The target is a DUF6916 domain-containing protein from Gammaproteobacteria, possibly a single domain of it.

Target sequence: MKKFDFETLNNLIDQSIQLKDGENKIVELKVEKVSLPKASDPGYEAFSVDLSSEKDVHCPSGNYLFSHDAFGETQLFMSPYAADKYQIVIARKK

Starting minibinder: NKITKKQQNKIKKLVSKVIKKLKENDFSKKEIIKLVKKLLEEIKKVLKDHPIARKIFKEQMLAAAKQSDDATELIIALMIIVQKIFEHFNN

Folding the sequences together gives this model.
């Protein structure tokens, strides 16, 4: 079953995923790094994804519709942490 | 501009107090958001010299508070957010 999980995103490192903004503009972001938390809870799945864009792509913090053949479509909150660098944090019950 | 170890320890203590409250109480969503906003005001005082880090803490922690389905999801999200911000500002 396709899903936005650690294994799927870790296999996408150095590849691009797509997002749509509120104006349906398609943006491609490269998967740079997938990180596990230092502490874990066995009933929960948690990880973060670091993403990068090409120069002068400015995505403000917000919910975006992300897509890729490997995970399908999912709406996720993403925020910038530096110029052209973004982060998604996942914490959910299994 | 690095977040110093002294600043990191202060933020860890502030977050730990909020985590303890979340474990000991059954807060409504409105109360959780208010609790996180109070945490963010304290983090702002610690990080006066780090405007970008303050913005990331605010945006990520408020989103986690609004989107979490239970206190445990929020607790885990808060810990990851702290871990990643310290990582991003370690150099």
């Amino acid at each position: 079953m396709k899903k936005f999980d650690f294994e799927t995103l870790n296999n996408l490192i150095d590849q691009s995923i797509q997002l749509k903004d509120g104006e349906n503009k398609i943006v491609e972001l490269k998967v740079e790094k997938v990180s596990l938390p230092k502490a874990s809870d066995p009933g929960y799945e948690a990880f973060s994804v670091d993403l990068s864009s090409e120069k002068d792509v400015h995505c403000p913090s917000g919910n975006y519709l992300f897509s890729h053949d490997a995970f399908g479509e999912t709406q996720l909150f993403m925020s910038p942490y530096a110029a052209d660098k973004y982060q998604i944090v996942i914490a959910r019950k299994k | 501009n690095k977040i110093t170890k002294k600043q990191q320890n202060k933020i860890k203590k502030l977050v730990s107090k909020v985590i303890k409250k979340l474990k000991e109480n059954d807060f409504s969503k409105k109360e959780i958001i208010k609790l996180v906003k109070k945490l963010l005001e304290e983090i702002k005082k610690v990080l006066k010299d780090h405007p970008i880090a303050r913005k990331i803490f605010k945006e990520q922690m408020l989103a986690a508070a609004k989107q979490s389905d239970d206190a445990t999801e929020l607790i885990i999200a808060l810990m990851i957010i702290v871990q990643k911000i310290f990582e991003h500002f370690n150099n």

Every structure and binding outcome here is a model's prediction, and none has been measured.

## His88→Tyr

What does tyrosine do at position 88, near the end of the binder's fourth helix? It makes a better predicted binder. Histidine already rests against the target's Tyr81 and hydrogen bonds to its Gln87. Tyrosine keeps both interactions and adds a hydrogen bond to target Asp50, while fitting against Asp50 and Gln87. Its longer reach and hydroxyl tip probably suit this partly aromatic, partly polar patch. This candidate becomes the template, the design on which further replacements are made.

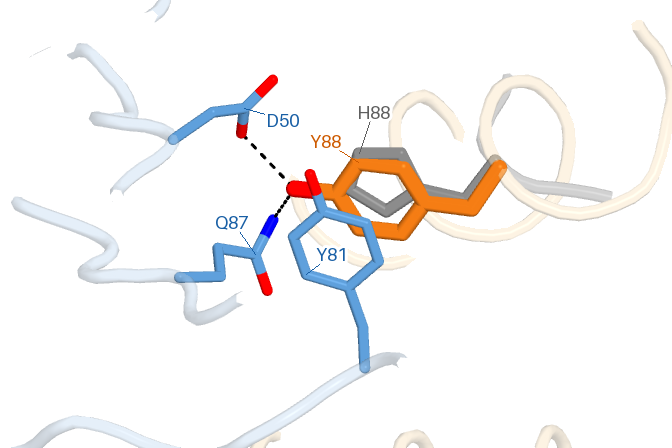
His88→Tyr, with the old side chain in gray, the new one in orange, and target Asp50, Tyr81 and Gln87 in blue. Throughout, dashed lines are the polar contacts of just the one model drawn; the description keeps to bonds found in a majority of the models.

## Ile56→Val

How does the binder respond to Ile56→Val in its third helix? Predicted affinity rises, and valine joins the template. Both side chains are branched and hydrophobic, and both lie against target Tyr81. Valine is one carbon smaller, but the contacts do not explain its advantage.

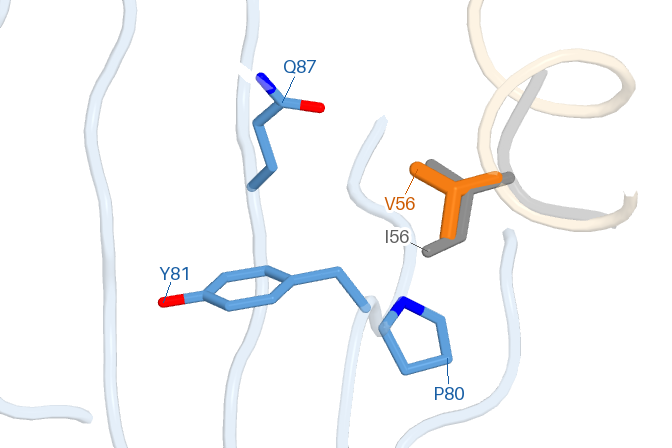
Ile56→Val beside target Pro80, Tyr81 and Gln87.

## Lys84→Arg

Does it matter which positive residue occupies position 84 in helix 4? Here it does: Lys84→Arg ranks lower, so lysine stays. Either residue forms a salt bridge with target Asp50 while sitting near the like charge of target Lys33. Arginine, however, trades the hydrogen bond to target Ser35 for one to Ser48, and the contacts of binder Ile80 shift. Its bulkier tip may fit this template less comfortably.

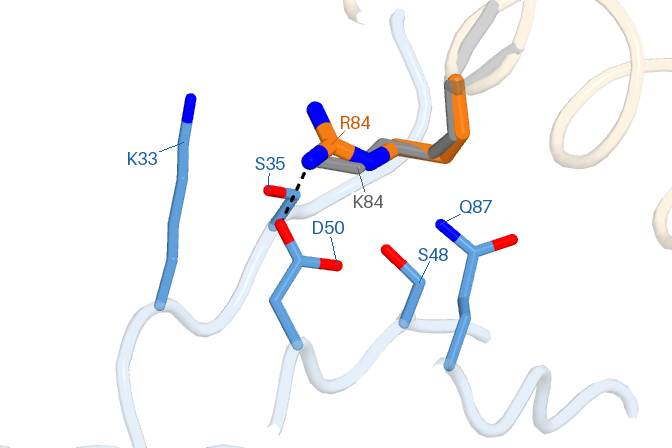
Lys84→Arg among target Lys33, Ser35, Ser48, Asp50 and Gln87.

## Glu59→Asp/Gln83→Glu/Ile85→Thr

What comes of combining Glu59→Asp in helix 3 with Gln83→Glu/Ile85→Thr in helix 4? The set is computed to be favorable, and all three enter the template. Asp59 retains the hydrogen bond to target Ser61 and adds contact with Phe77. Glu83 gives up glutamine's hydrogen bonds to the target backbone at Leu36 and Lys38 but stays against Lys38, where a negative charge may be welcome. Position 85 has no lasting target contact before or after. Since the replacements arrive together, none can claim the gain alone.

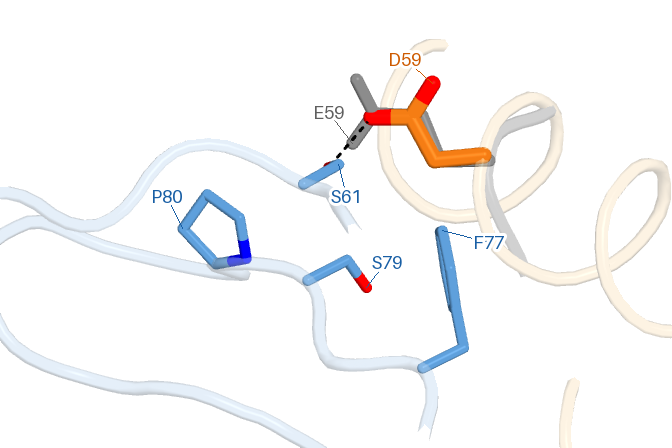
Glu59→Asp with target Ser61, Phe77, Ser79 and Pro80.

## Ile80→Val

What happens when Ile80→Val trims a hydrophobic side chain in helix 4? Predicted affinity hardly moves, and the template keeps isoleucine. Valine reaches the same target residues, Pro37 and Val89, suggesting that either branched side chain can cover this nonpolar spot.

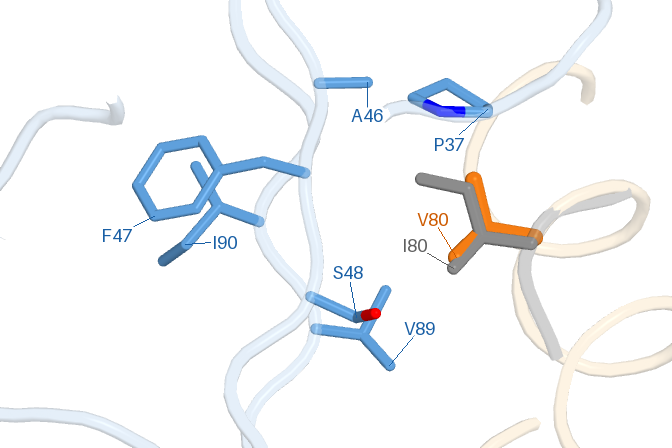
Ile80→Val with nearby target residues, including Pro37, Ala46 and Val89.

## Gln67→Asn

How does a shorter amide, Gln67→Asn, fare in helix 3? It ranks about level with the template and is not adopted. Glutamine hydrogen bonds to target Asn63, whereas asparagine loses that bond and only grazes target Phe77. The bond seems to contribute little, perhaps because water can satisfy the same polar groups.

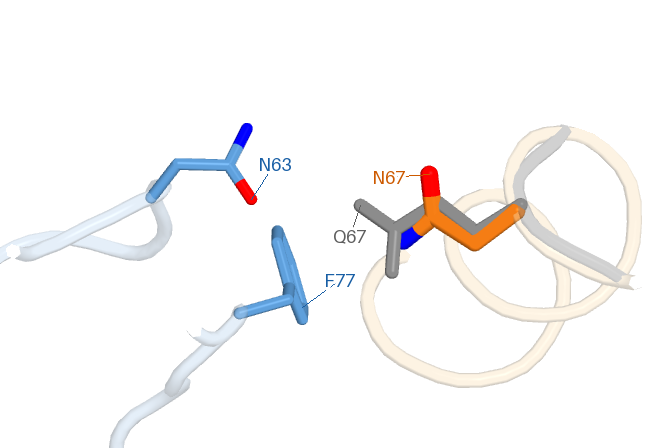
Gln67→Asn near target Asn63 and Phe77.

## Gln60→Ala/Ala63→Gly/Lys84→Arg

What if Gln60→Ala/Ala63→Gly pares back helix 3 while Lys84→Arg changes helix 4? By the model, the candidate is about as likely to bind as the template, which stays in place. Binder Gln60 lies against target Phe77 and hydrogen bonds to Ser79 and the backbone of Gln87. Ala60 merely brushes these residues, and Gly63 scarcely reaches Phe77. Arg84 keeps the salt bridge to target Asp50 but loses the bond to Ser35. The contacts do not explain why so much can go at no clear cost.

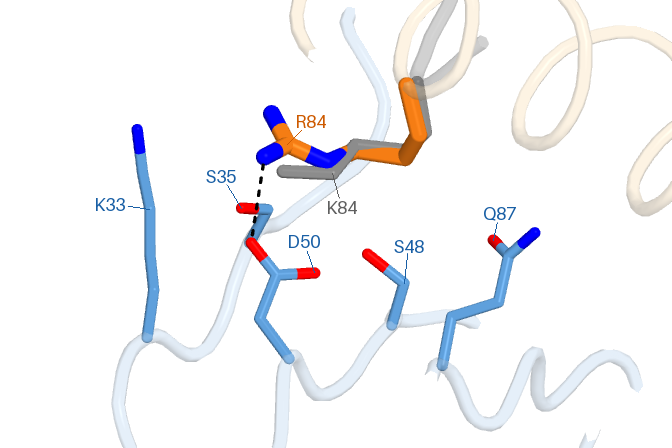
Lys84→Arg, one of this candidate's replacements, with target Lys33, Ser35, Ser48 and Asp50.

## Met79→Ile

Does Met79→Ile in helix 4 make a difference? It is computed to be neutral, and methionine remains. Methionine only skims target Ala39, and isoleucine makes no consistent target contact, so there is probably little at stake at this edge of the interface.

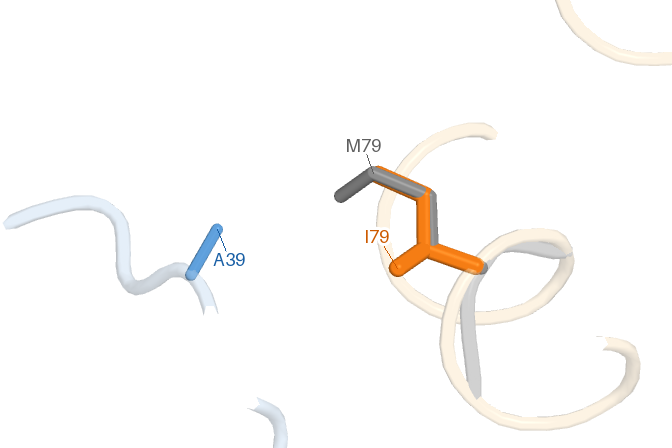
Met79→Ile near target Ala39.

## Ala63→Phe/Thr72→Leu/Phe89→Met

What do Ala63→Phe in helix 3 and Thr72→Leu/Phe89→Met at opposite ends of helix 4 add up to? Predicted affinity stays much the same, and none is kept. Phe63 meets target Phe77, as alanine does. Leu72 holds threonine's contact with target Tyr44 and extends to Asp41, while position 89 remains at the fringe of target Tyr81. Elsewhere, binder Asp70 gains a salt bridge to target Lys93, and binder Gln67 loses its hydrogen bond. Gains and losses may cancel, or each may simply be small.

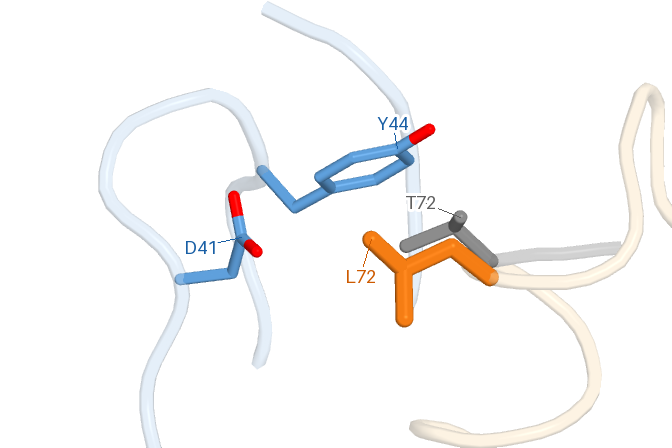
Thr72→Leu beside target Asp41 and Tyr44.

## Val56→Ile

What happens when Val56→Ile restores the starting residue in helix 3? The ranking is essentially unchanged, so valine stays. Both residues again sit against target Tyr81. Valine's earlier advantage does not reappear in this template, which suggests that it depends on the surrounding sequence and is no firm rule.

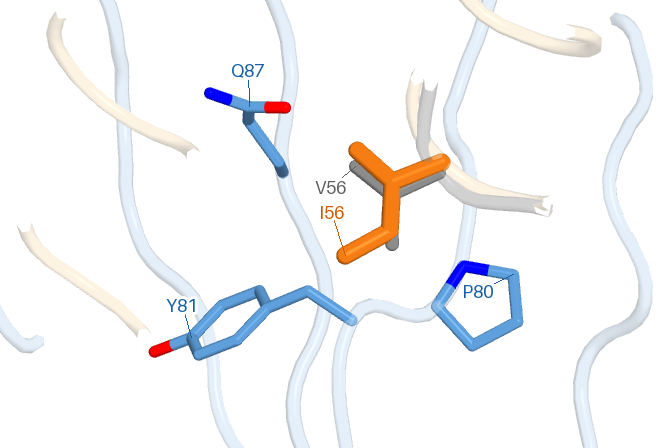
Val56→Ile with target Pro80, Tyr81 and Gln87.

## Glu87→Asp

How does Glu87→Asp, a shorter acid in the binder's fourth helix, compare? It makes neither a better nor a poorer predicted binder, and glutamate is retained. Glu87 forms a salt bridge with target Lys33 but also lies near the target's negative Asp50. Aspartate withdraws from both, plausibly removing an attraction and a repulsion together.

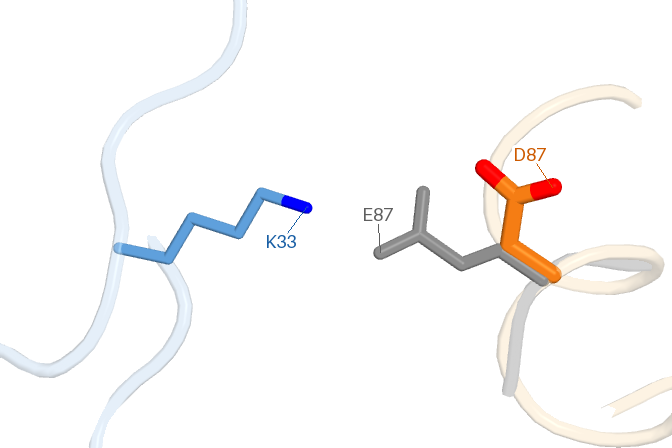
Glu87→Asp near target Lys33.

## Lys84→Arg on the current template

How does Lys84→Arg fare alone, now that the template carries Asp59, Glu83 and Thr85? This time it ranks about even, and lysine keeps its place. Arginine preserves the salt bridge to target Asp50 and touches Ser48, but the hydrogen bond to Ser35 goes. Binder Glu87 also loses both its attractive and its repulsive pairing. Arginine's cost thus appears to depend on context, though no candidate carrying it has ranked higher.

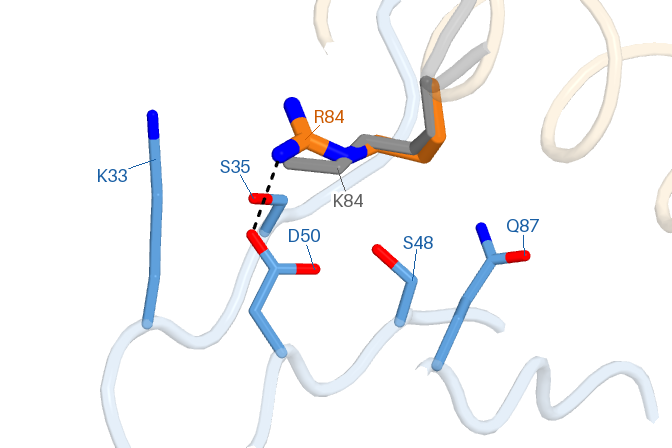
Lys84→Arg surrounded by target Lys33, Ser35, Ser48, Asp50 and Gln87.

## Lys48→Pro/Gln60→Ala/Tyr88→Arg

What follows from Lys48→Pro in a binder loop, together with Gln60→Ala/Tyr88→Arg in helices 3 and 4? Predicted affinity holds roughly steady, and the template is unchanged. Binder position 48 has no stable target contact either way, and Ala60 again sheds glutamine's hydrogen bonds. Arg88 does much of what tyrosine does, lying against target Tyr81 and hydrogen bonding to Gln87, while engaging Asp50 through a salt bridge. A long side chain that donates hydrogen bonds may be what this site needs, although arginine is not tested alone.

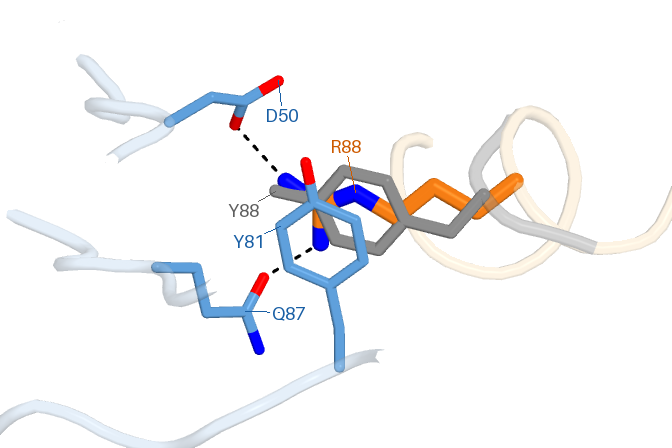
Tyr88→Arg with target Asp50, Tyr81 and Gln87.

## Thr72→Val

What does Thr72→Val, which swaps a hydroxyl for a methyl, do early in helix 4? It leaves the design about equally likely to bind, by the model, and is not carried forward. These similarly shaped residues both rest on target Tyr44, so covering that ring probably matters more than having a hydroxyl.

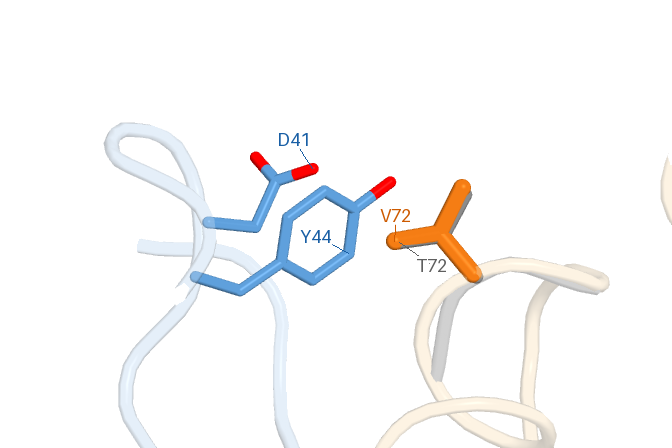
Thr72→Val beside target Asp41 and Tyr44.

## Asp59→Glu/Gln60→Glu/Glu83→Gln

What if Asp59→Glu/Gln60→Glu/Glu83→Gln rearranges the acids and amides of helices 3 and 4? The candidate ranks far lower and is set aside. The model cannot place it reliably on the target, so there are no new contacts to interpret.

Glu59 and Gln83 both appear in the starting design, which makes Glu60 the main suspect. Glutamine there hydrogen bonds to target Ser79 and the Gln87 backbone, whereas glutamate cannot donate such bonds and would bring a charge against Phe77. Since alanine is tolerated in other candidates, burying that charge seems a likelier problem than losing the bonds. This remains an inference, because the three replacements are not separated.

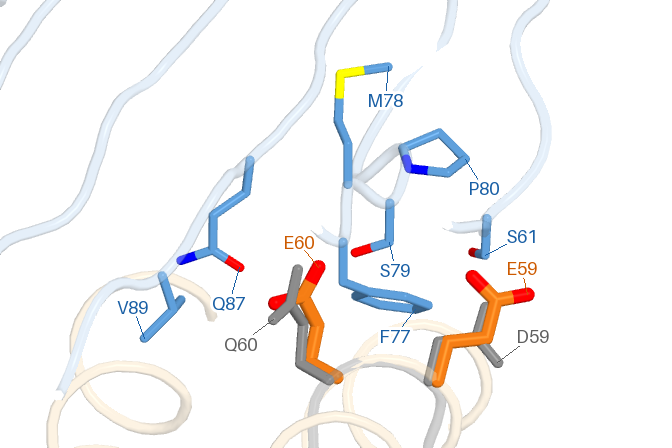
Asp59→Glu/Gln60→Glu laid onto the template's pose, with target residues including Ser61, Phe77, Ser79 and Gln87.

## Ala63→Leu/Gln67→Phe/Lys84→Gln

How does Ala63→Leu/Gln67→Phe in helix 3 combine with Lys84→Gln in helix 4? Predicted affinity falls sharply, and the template stands. Leu63 still meets target Phe77, but Phe67 loses the hydrogen bond to target Asn63 and finds no steady partner. Gln84 touches target Ser48, giving up both the Asp50 salt bridge and the Ser35 hydrogen bond. Binder Gln60 also loses its bond to the target backbone.

Other candidates tolerate a large residue at 63 or the loss of the bond at 67, so the missing positive charge at 84 is a plausible cause, though it is not isolated.

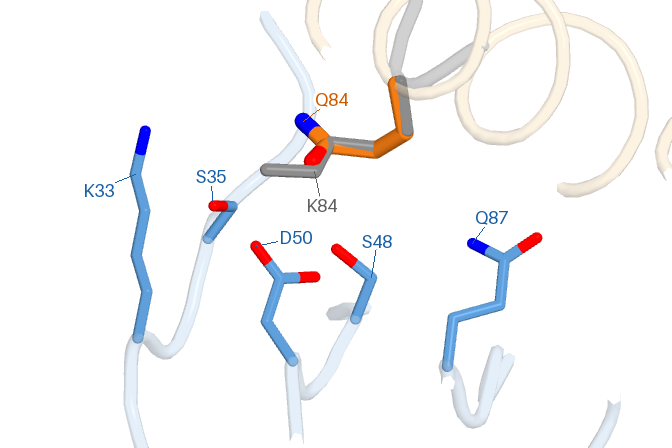
Lys84→Gln among target Lys33, Ser35, Ser48, Asp50 and Gln87.

## What the predictions favor

The best design carries Ile56→Val/Glu59→Asp/Gln83→Glu/Ile85→Thr/His88→Tyr. It ranks far higher than the start, and its interface is confidently modelled.

Final sequence: NKITKKQQNKIKKLVSKVIKKLKENDFSKKEIIKLVKKLLEEIKKVLKDHPIARKVFKDQMLAAAKQSDDATELIIALMIIVEKTFEYFNN

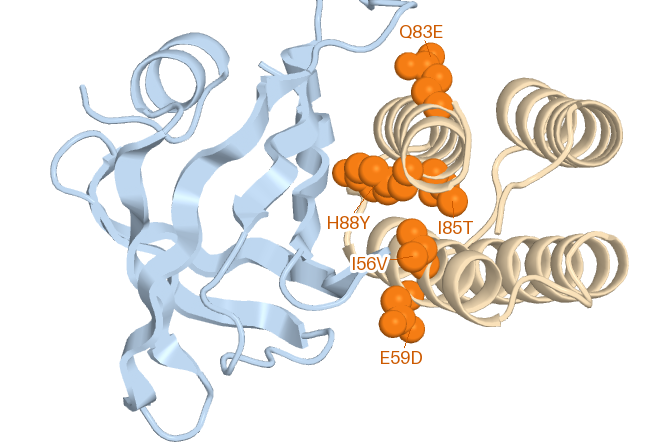
The final complex, with the target in pale blue, the binder in pale orange and the side chains that differ from the start as orange spheres.

The predictions favor two helices laying compact side chains across the target's strands: Val56 on target Tyr81, Ala63 on Phe77, Thr72 and Ile76 on Tyr44, and Ile80 on Pro37 and Val89. Binder Asp70 and Glu73 add polar contacts around target Tyr44 and Lys93. Extra bulk at 63 and 72 shows no benefit in the combinations tried, and modest changes at binder positions 67, 72, 79, 80 and 87 make little difference.

The clearest preferences surround target Asp50. Binder position 88 favors tyrosine over histidine, apparently because it reaches Asp50 while still meeting Tyr81 and Gln87. Position 84 seems to need a positive charge, with lysine the safer choice. Asp59 by target Ser61 and Glu83 by target Lys38 are favored as a set with Thr85, and position 60 is best left uncharged, with glutamine supplying hydrogen bonds. The changes to avoid are an acid at 60 and a neutral residue at 84, each seen only alongside other replacements, but each in a far poorer predicted binder.